Biochemist: The target is an ArnR1-like winged helix-turn-helix domain-containing protein from Candidatus Marsarchaeota group 2, possibly just one domain of it: MSVKKKRTKLDLYATILEVVRRFDGGARVTKISYGVGMPVDRLRVFLKELEQFGFLVRTTGESRETLYRVTSRGQRYLKTYWQLVGLLEPIDIHD

The starting antibody Fv is: VH: QVQLVQSGGGLVQPGGSLRVSCAASGFTFTDYNMDWVRQAPGKGFEWVGRSKNKADNYTTEYAASVRGRFTISRHTSEDLLYLELNTVKTEDTAVYFCARDPEGVDTASDWWGGLDIWGQGTMVTVSS VL: DIQMTQSPSSVSASVGDRVIITCRASQGIHYALAWYQQKPGRAPRLLIYDATRLESGVPSRFSGRGSGTEFTLTINSLQPEDFATYYCQQNLNIPYTFGGGTKVEIK

Folding the sequences together gives this model.
């Protein structure tokens, strides 16, 4: 994660969803906090928003812990986000 | 066991038509996007198109090279995927593969996965 | 369309060698890249998806690295069954384009 630029909310959503989807079976909030580089208290605000959009759901793990999992709708957000980012790359217009 | 078994194909004249079929077994067919990919003799691969899953109402998408000439469809109660090749050209000569695409499956941890199950391929030869 | 450039086009190698195959995308695709193995007359077999994730049943000597525009497939300690043609594919934007292939041949 670059620390040079202020992240937009859309960038933060994508970062959170990317971190969560890398944990098979779901991610604990402390793992998401570490992967995103955001304190848990602040992270919970975004997790609630992502749940409200239907991008995340909560499940219960084997040790009764709360796990977050990315939904199909959240995966679609990520794909759309990366497609947009890809279009913003500079093109070669010389010659 | 999860598999895709193809049938159809053969020799067709330019401007003609034929259908290639793909039978799915061992998985919930309606949950998956299903793709067609072709390989010309001695060449690499070209994505032809796909039928999206039930959640996306089985909508279809096509490569520009075949759009308007090819039709992808399903017989969902029989777990069959079809590719109808119409107005064929000599450059359509290829082995046609059907493949399972996990994109869009709600419960799949590998939603961004590649084409994980392939049919055996069906040769289509377009020749005068 | 996103173009996928694969190199080398072929490599001659011996059993036990390390083989590295490179794939470059014409624009950023993040991790939306898969690697396939194909033997003559056969359907391709998925090896790596999401750029770095090993498909179930694929030997651990295969690994994928990269993100964005530059990707590699590495075969650590080449085995006799690994002589085949290898293809990368981007699956970010339709049409889901493939690299031109890398044929790994016995030296």
């Amino acid at each position: 994660m670059s620390v040079k630029k202020k992240r937009t909310k859309l960038d933060l959503y994508a970062t959170i969803l990317e971190v969560v989807r890398r944990f098979d079976g779901g991610a604990r909030v402390t793992k998401i906090s570490y992967g995103v580089g955001m304190p848990v208290d602040r992270l919970r605000v975004f997790l609630k928003e992502l749940e409200q959009f239907g991008f995340l759901v909560r499940t219960t793990g084997e040790s009764r812990e709360t796990l977050y999992r990315v939904t199909s709708r959240g995966q679609r957000y990520l794909k759309t986000y990366w497609q947009l980012v890809g279009l913003l790359e500079p093109i070669d217009i010389h010659d | 066991q999860v598999q895709l078994v193809q049938s159809g194909g053969g020799l067709v004249q330019p401007g003609g038509s034929l259908r290639v079929s793909c039978a799915a077994s061992g998985f919930t067919f309606t949950d998956y996007n299903m793709d067609w990919v072709r390989q010309a003799p001695g060449k690499g691969f070209e994505w032809v198109g796909r039928s999206k899953n039930k959640a996306d109402n089985y909508t279809t998408e096509y490569a520009a090279s075949v759009r308007g000439r090819f039709t992808i469809s399903r017989h969902t109660s029989e777990d069959l995927l079809y590719l109808e090749l119409n107005t064929v050209k000599t450059e359509d000569t290829a082995v046609y593969f059907c493949a399972r695409d996990p994109e869009g499956v709600d419960t799949a941890s590998d939603w961004w996965g590649g084409l994980d199950i392939w049919g055996q391929g069906t040769m289509v030869t377009v020749s005068s | 369309d996103i173009q996928m450039t694969q190199s080398p086009s072929s490599v001659s190698a011996s059993v036990g060698d390390r083989v590295i195959i490179t794939c470059r995308a014409s624009q950023g695709i993040h991790y939306a890249l898969a690697w396939y193995q194909q033997k003559p007359g056969r359907a391709p077999r998925l090896l790596i998806y999401d750029a770095t994730r090993l498909e179930s049943g694929v030997p651990s000597r295969f690994s994928g690295r990269g993100s964005g525009t530059e990707f590699t497939l590495t075969i650590n300690s080449l085995q006799p069954e690994d002589f085949a043609t290898y293809y990368c594919q981007q699956n970010l934007n339709i049409p889901y384009t493939f690299g031109g292939g890398t044929k790994v041949e016995i030296k």

Where does it sit?

Structural biologist: Mainly on the target's helical stretch from S72 to Q83, with R21, R22, D24 and E89 also involved. Antibody residues carry a VH or VL prefix, target residues have none, and numbering is sequential along each chain. All structures and outcomes here are computed predictions, not measurements. Each mutant is compared with the template, the best design so far.

Biochemist: What does VL L92→R, in CDR-L3, do?

Structural biologist: It is predicted to impair binding severely. The leucine lies against W82 and Q83, and its backbone hydrogen-bonds to Q83. With arginine, no reliable complex emerges. A long positive side chain probably suits this spot poorly, so close to K79.

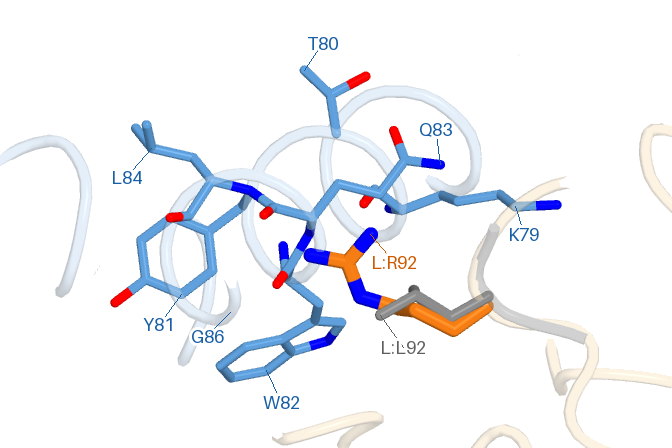
VL L92→R near K79, W82 and Q83, overlaid on the template's pose, with the old side chain gray, the new one orange and target residues blue. These views use one predicted model apiece and draw its polar contacts as dashes; only those that persist from model to model count as bonds in the text.

Biochemist: And VH E103→R and G104→A with VL G28→F and L92→V?

Structural biologist: Predicted binding is much weaker. In the template, VH E103 forms a salt bridge with K79, while the backbones of VH G104 and VL G28 hydrogen-bond to S72 and E89. Reversing the charge beside K79 is a plausible culprit, but the mutant's placement is too uncertain to assign blame.

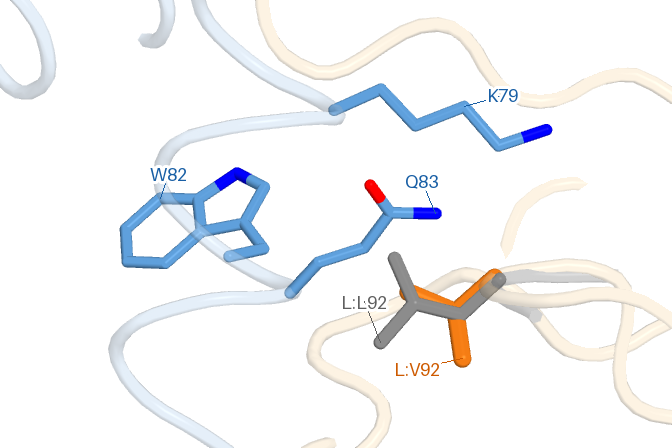
VL L92→V overlaid on the template's pose, near K79, W82 and Q83.

Biochemist: What about VH G104→S with VL Y31→V, L92→Y and N93→H?

Structural biologist: These are predicted to impair binding greatly, and the docking is unreliable. VL Y31 only grazes E18, R21 and R22 in the template, but VL L92 and VL N93 both hydrogen-bond to Q83. Replacing both with rings might disrupt that fit, though the other mutations could matter as much.

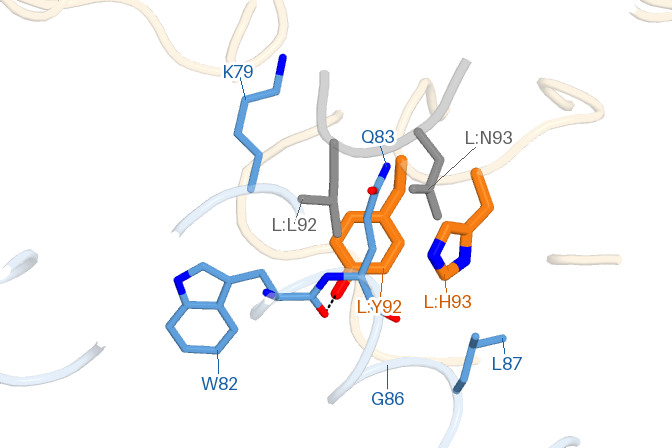
VL L92→Y and N93→H near W82, Q83 and L87.

Biochemist: How does VH G104→S fare alone?

Structural biologist: Even alone, it is predicted to impair binding sharply. The glycine's backbone bond to S72 disappears, and serine finds no lasting contact. VH W111 also loses its bond to S72 and its packing on K79, and VH W112 leaves L78. Serine seems to disturb CDR-H3 without offering anything in return.

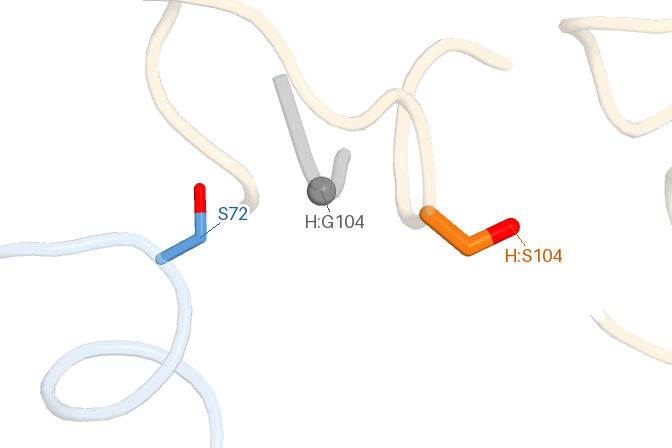
VH G104→S beside S72.

Biochemist: Suppose we combine VH D56→E and D106→I with VL G28→H and H30→Y.

Structural biologist: That is predicted to impair binding. VH E56 keeps the salt bridge to R76, and VL Y30 rests on W82 as histidine did. However, VH I106 loosens its contact with S72, VL H28 lacks the backbone bond to E89, and VH W112 comes off R21. The cost may be spread among these changes.

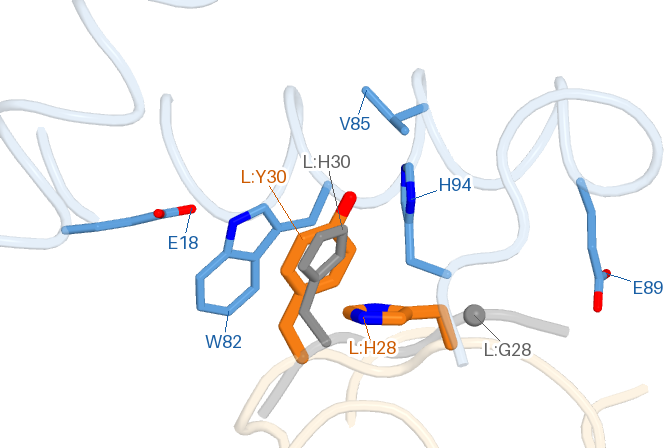
VL H30→Y and G28→H near E18, W82 and E89.

Biochemist: And VH D56→E, in CDR-H2, by itself?

Structural biologist: Predicted binding is essentially unchanged. Glutamate is one carbon longer but pairs with R76 just as aspartate does, and elsewhere VL Y31 settles against R22. Either acid seems to serve, so the previous mutant's loss probably involves its other mutations. The template keeps aspartate.

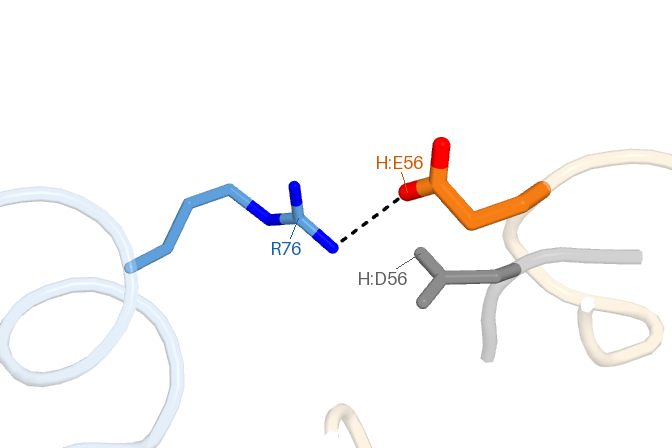
VH D56→E beside R76.

Biochemist: What happens with VL N93→K?

Structural biologist: The prediction is a steep loss of binding. Asparagine's compact amide hydrogen-bonds to Q83, whereas the lysine mutant has no dependable placement. Extra length or positive charge may be unwelcome here, as at the neighboring position.

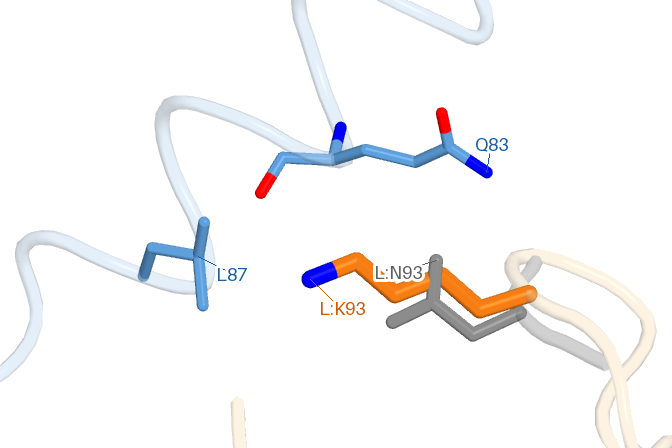
VL N93→K overlaid on the template's pose, near Q83 and L87.

Biochemist: Take VH D56→T with VL D50→S, L92→E and N93→Y.

Structural biologist: Together they are predicted to impair binding heavily. They remove the acid that pairs with R76 and the one that pairs with R21 and R22, and alter both residues at Q83. Any of that could hurt, and there is no trustworthy complex to tell us which does.

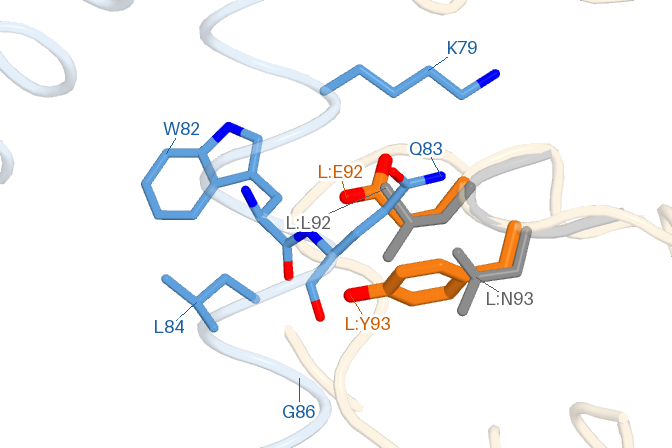
VL L92→E and N93→Y overlaid on the template's pose, near K79, W82 and Q83.

Biochemist: What about VL G28→N, in CDR-L1?

Structural biologist: It is predicted to improve binding, and becomes the template. The local contacts don't explain why: the backbone bond to E89 goes, and asparagine has no steady partner. Farther away, VH V105 gains a backbone bond to S72, VH A108 meets T71 and VL Y31 meets R22, although VH W112 leaves L78. The benefit may be indirect.

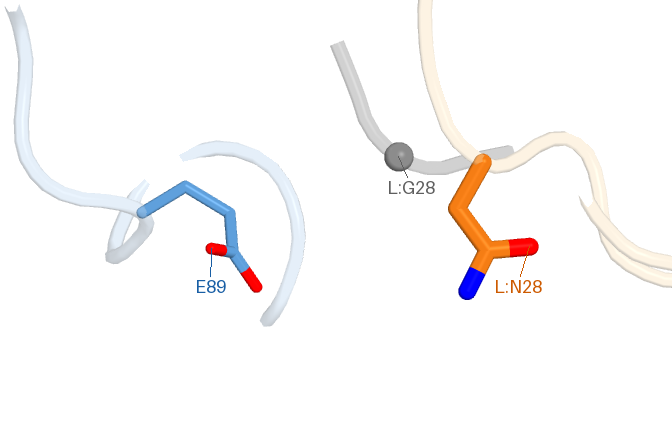
VL G28→N near E89.

Biochemist: On that template, what does VH G104→R do?

Structural biologist: Binding is predicted to be impaired. The glycine now only brushes S72 and R76, and arginine makes no stable contact. VH V105 and VH W111 lose their bonds to S72, and VH E103 stops packing on K79. Like serine, arginine seems to unsettle the loop without compensation, and nearby R76 may repel it.

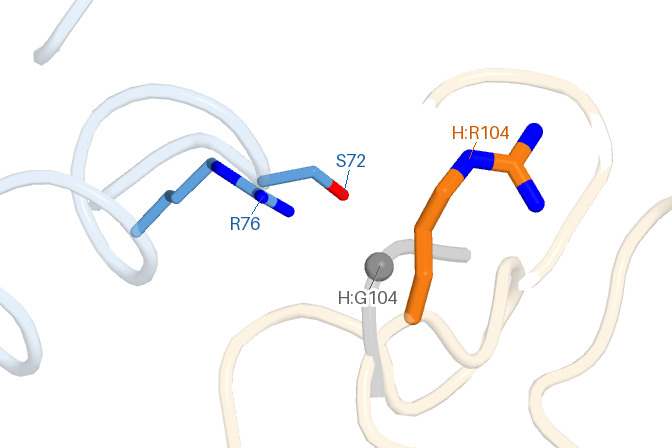
VH G104→R near S72 and R76.

Biochemist: And VH E103→S and D106→G with VL Y31→R and R53→E?

Structural biologist: A large drop in binding is predicted. VH S103 cannot keep the salt bridge to K79, and VL R31 puts positive charge beside R21 and R22, where tyrosine packed on R22. VL E53 does pair with R22, but gives up the bridge to D24. VH G106, like the aspartate, hardly reaches S72. The charge balance looks worse overall, though no single mutation is isolated.

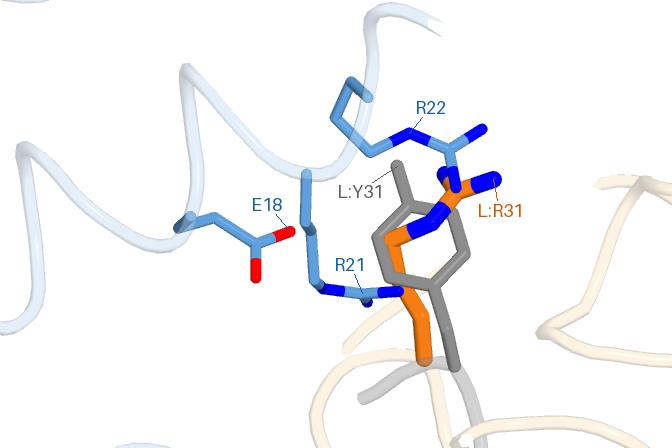
VL Y31→R near E18, R21 and R22.

Biochemist: How about VH G104→F?

Structural biologist: It makes little difference to predicted binding, so the template stays. The ring lies across Q75, R76 and K79, whose side chains offer hydrocarbon surface beneath their polar tips. VH D110 also pairs with R69, and VL Y31 reaches W82. But VH V105 and VH W111 lose their bonds to S72, and VH A108 leaves T71. Unlike serine or arginine, phenylalanine appears to repay what it disrupts.

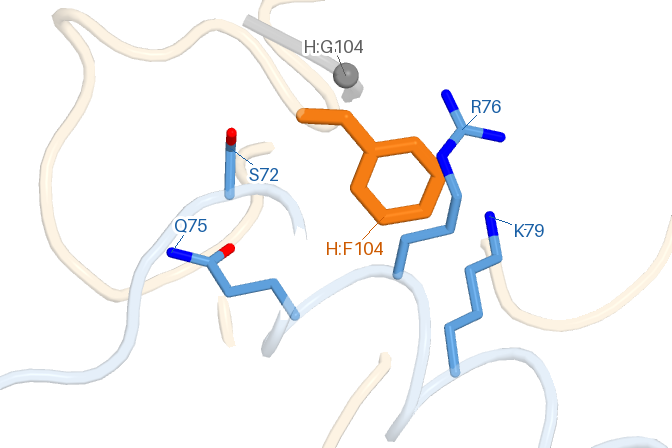
VH G104→F with S72, Q75, R76 and K79.

Biochemist: What of VH G104→W with VL H30→M, D50→Q and L92→N?

Structural biologist: This set is predicted to impair binding drastically, leaving no credible pose. It replaces both VL residues that pack on W82 and neutralizes the acid facing R21 and R22. With so much changed, we cannot judge the tryptophan itself.

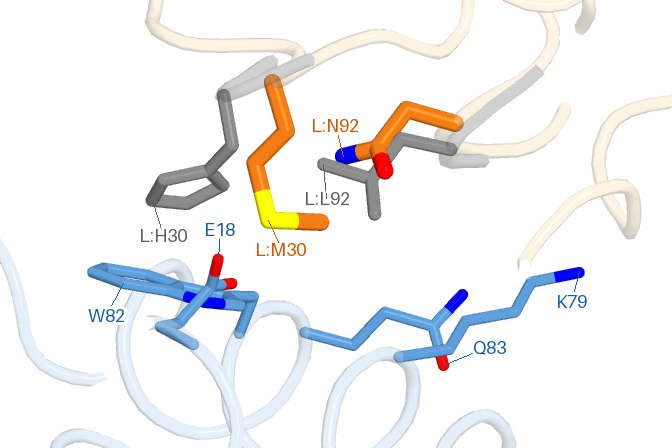
VL L92→N and H30→M near E18, W82 and Q83.

Biochemist: And VH W111→Y and W112→F, in CDR-H3, with VL Y31→T?

Structural biologist: Predicted binding falls markedly. VH W111 spans S72, Q75, R76 and K79, whereas tyrosine only skims R21 and Q75. VH F112 still packs well but lacks the indole NH, and the hydrogen bond to Q75 goes. VL T31 trades packing on R22 for a hydrogen bond to R21, while VL D50 and VL T52 lose their links to R22. Losses on both chains may contribute.

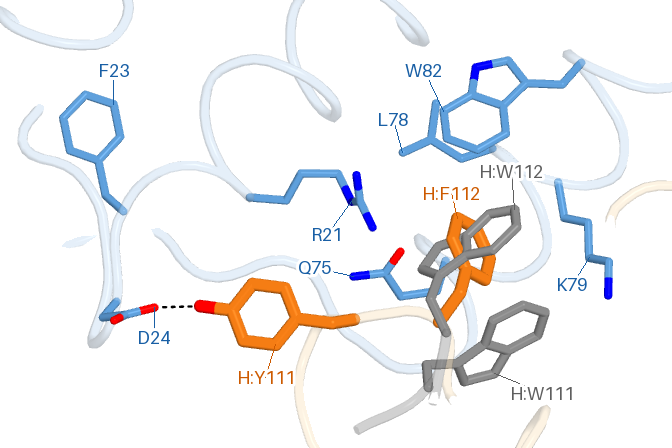
VH W112→F and W111→Y near R21, Q75, K79 and W82.

Biochemist: Consider VH G104→I, D106→Y and W111→Q with VL D50→E.

Structural biologist: They are predicted to impair binding substantially. Three mutations reshape CDR-H3 where it faces S72, and the fourth lengthens the acid paired with R21 and R22. The mutant cannot be placed reliably, so the cause remains open.

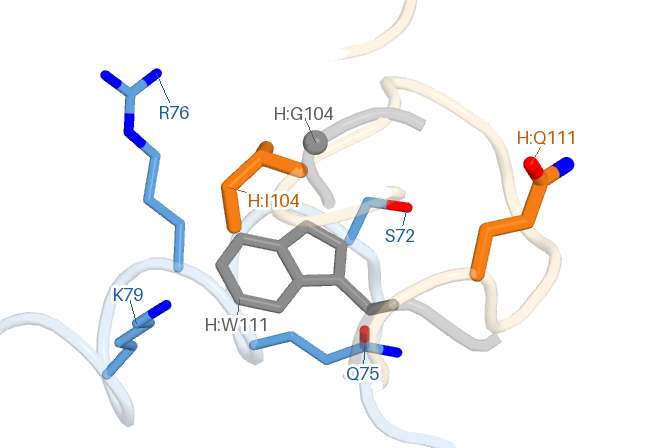
VH W111→Q and G104→I near S72, Q75, R76 and K79.

Biochemist: What about VH N53→S and G104→F with VL Y31→T and A32→F?

Structural biologist: This mutant is predicted to improve binding, and all four mutations enter the template. The pose shifts. VH F104 covers Q75, R76 and K79 and makes a backbone bond to Q75. VL F32 packs on K79 and W82, where alanine had no steady contact. VL T31 bonds to R21, while VH S53, like the asparagine, stays clear of the target. VH D106 takes over bonding to S72 from VH V105 and VH W111, and VL H30 gains a bond to E18. Since VH G104→F alone is neutral, the gain seems to need other mutations, perhaps the second ring at K79.

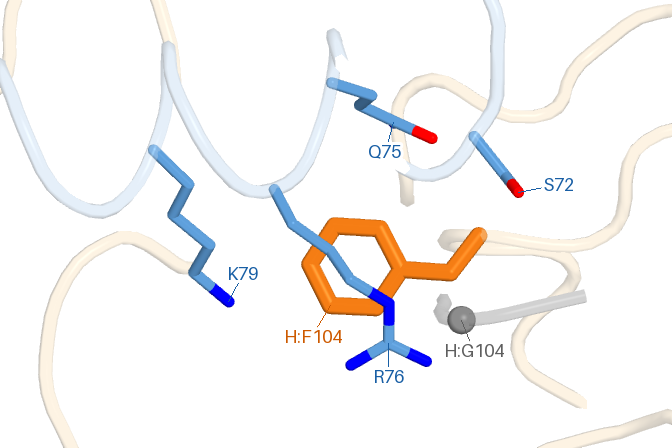
VH G104→F alongside S72, Q75, R76 and K79.

Biochemist: And VH T30→S and A108→P with VL E55→K?

Structural biologist: Predicted binding stays about level. None of these positions holds a steady target contact before or after, which probably explains why even a proline and a charge reversal are tolerated. They are not kept.

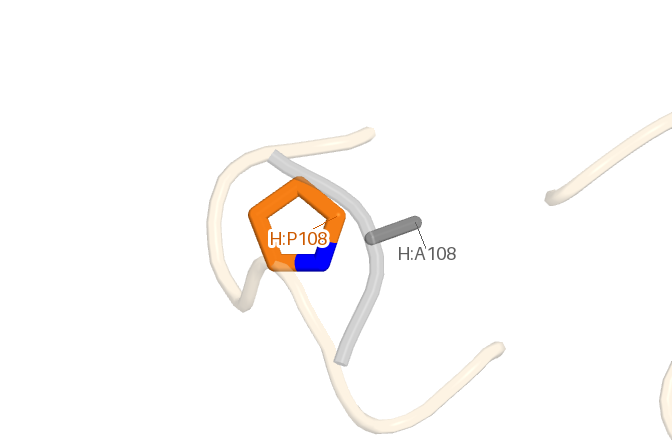
VH A108→P, with no target residue close enough to show.

Biochemist: What do VH D106→Q and W111→S do with VL N28→G?

Structural biologist: They are predicted to improve binding, and are kept. VL G28 restores the backbone bond to E89. VH Q106 gives up the hydrogen bonds to S72, and VH S111 bonds to Q75 but loses tryptophan's packing on V70, T71, S72 and Q75. The contacts don't readily explain the gain. With VH F104 on the helix, the tryptophan may be dispensable, but no mutation can be credited alone.

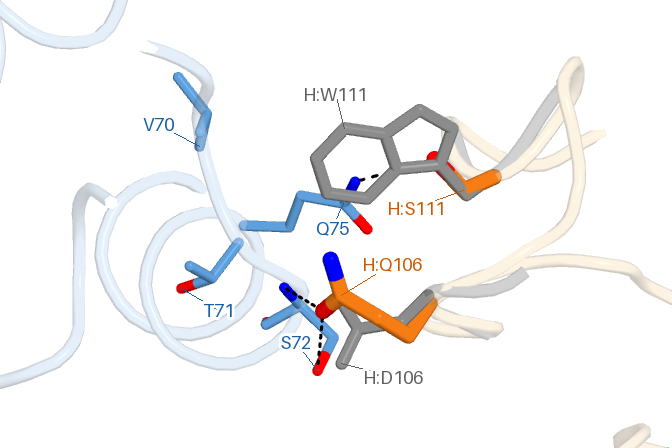
VH W111→S and D106→Q near V70, T71, S72 and Q75.

Biochemist: Which design comes out best overall?

Structural biologist: That one, with a confidently modelled interface and far better predicted binding than the start. It carries VH N53→S, G104→F, D106→Q and W111→S, plus VL Y31→T and A32→F: VH: QVQLVQSGGGLVQPGGSLRVSCAASGFTFTDYNMDWVRQAPGKGFEWVGRSKSKADNYTTEYAASVRGRFTISRHTSEDLLYLELNTVKTEDTAVYFCARDPEFVQTASDSWGGLDIWGQGTMVTVSS VL: DIQMTQSPSSVSASVGDRVIITCRASQGIHTFLAWYQQKPGRAPRLLIYDATRLESGVPSRFSGRGSGTEFTLTINSLQPEDFATYYCQQNLNIPYTFGGGTKVEIK

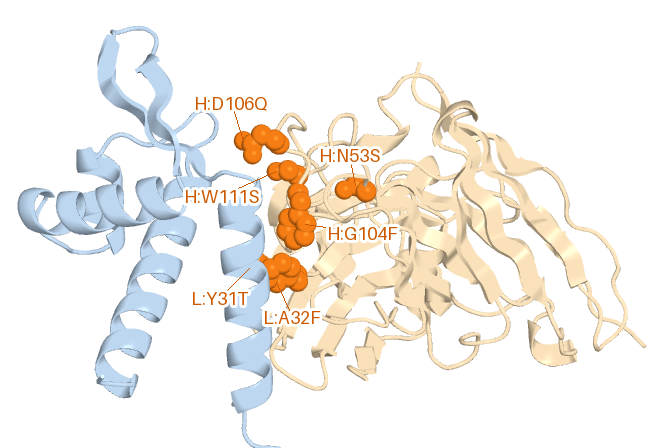
The final complex, with the target pale blue, the antibody pale orange and side chains that differ from the start as orange spheres.

Biochemist: So what does this target want from a binder?

Structural biologist: The predictions favor aromatic and hydrophobic cover along the helix from Q75 to Q83. VH F104 and VL F32 both meet K79, VH W112 lies on R21, V70, Q75 and L78, and VL H30, VL F32 and VL L92 gather around W82.

They also favor complementary charges: acids at VH 56, VH 103 and VL 50 for R76, K79 and R21, and VL R53 for D24. Hydrogen bonds complete the fit, from VH S111 to Q75, VL T31 to R21, VL H30 to E18, VL N93 to Q83 and VL Y96 to K79. Several of these preferences rest on contacts and combined mutations alone, and the favored residue at VL 28 may depend on its surroundings.

The clearest things to avoid are arginine at VL 92, lysine at VL 93, and serine or arginine at VH 104, each of which is predicted to impair binding by itself.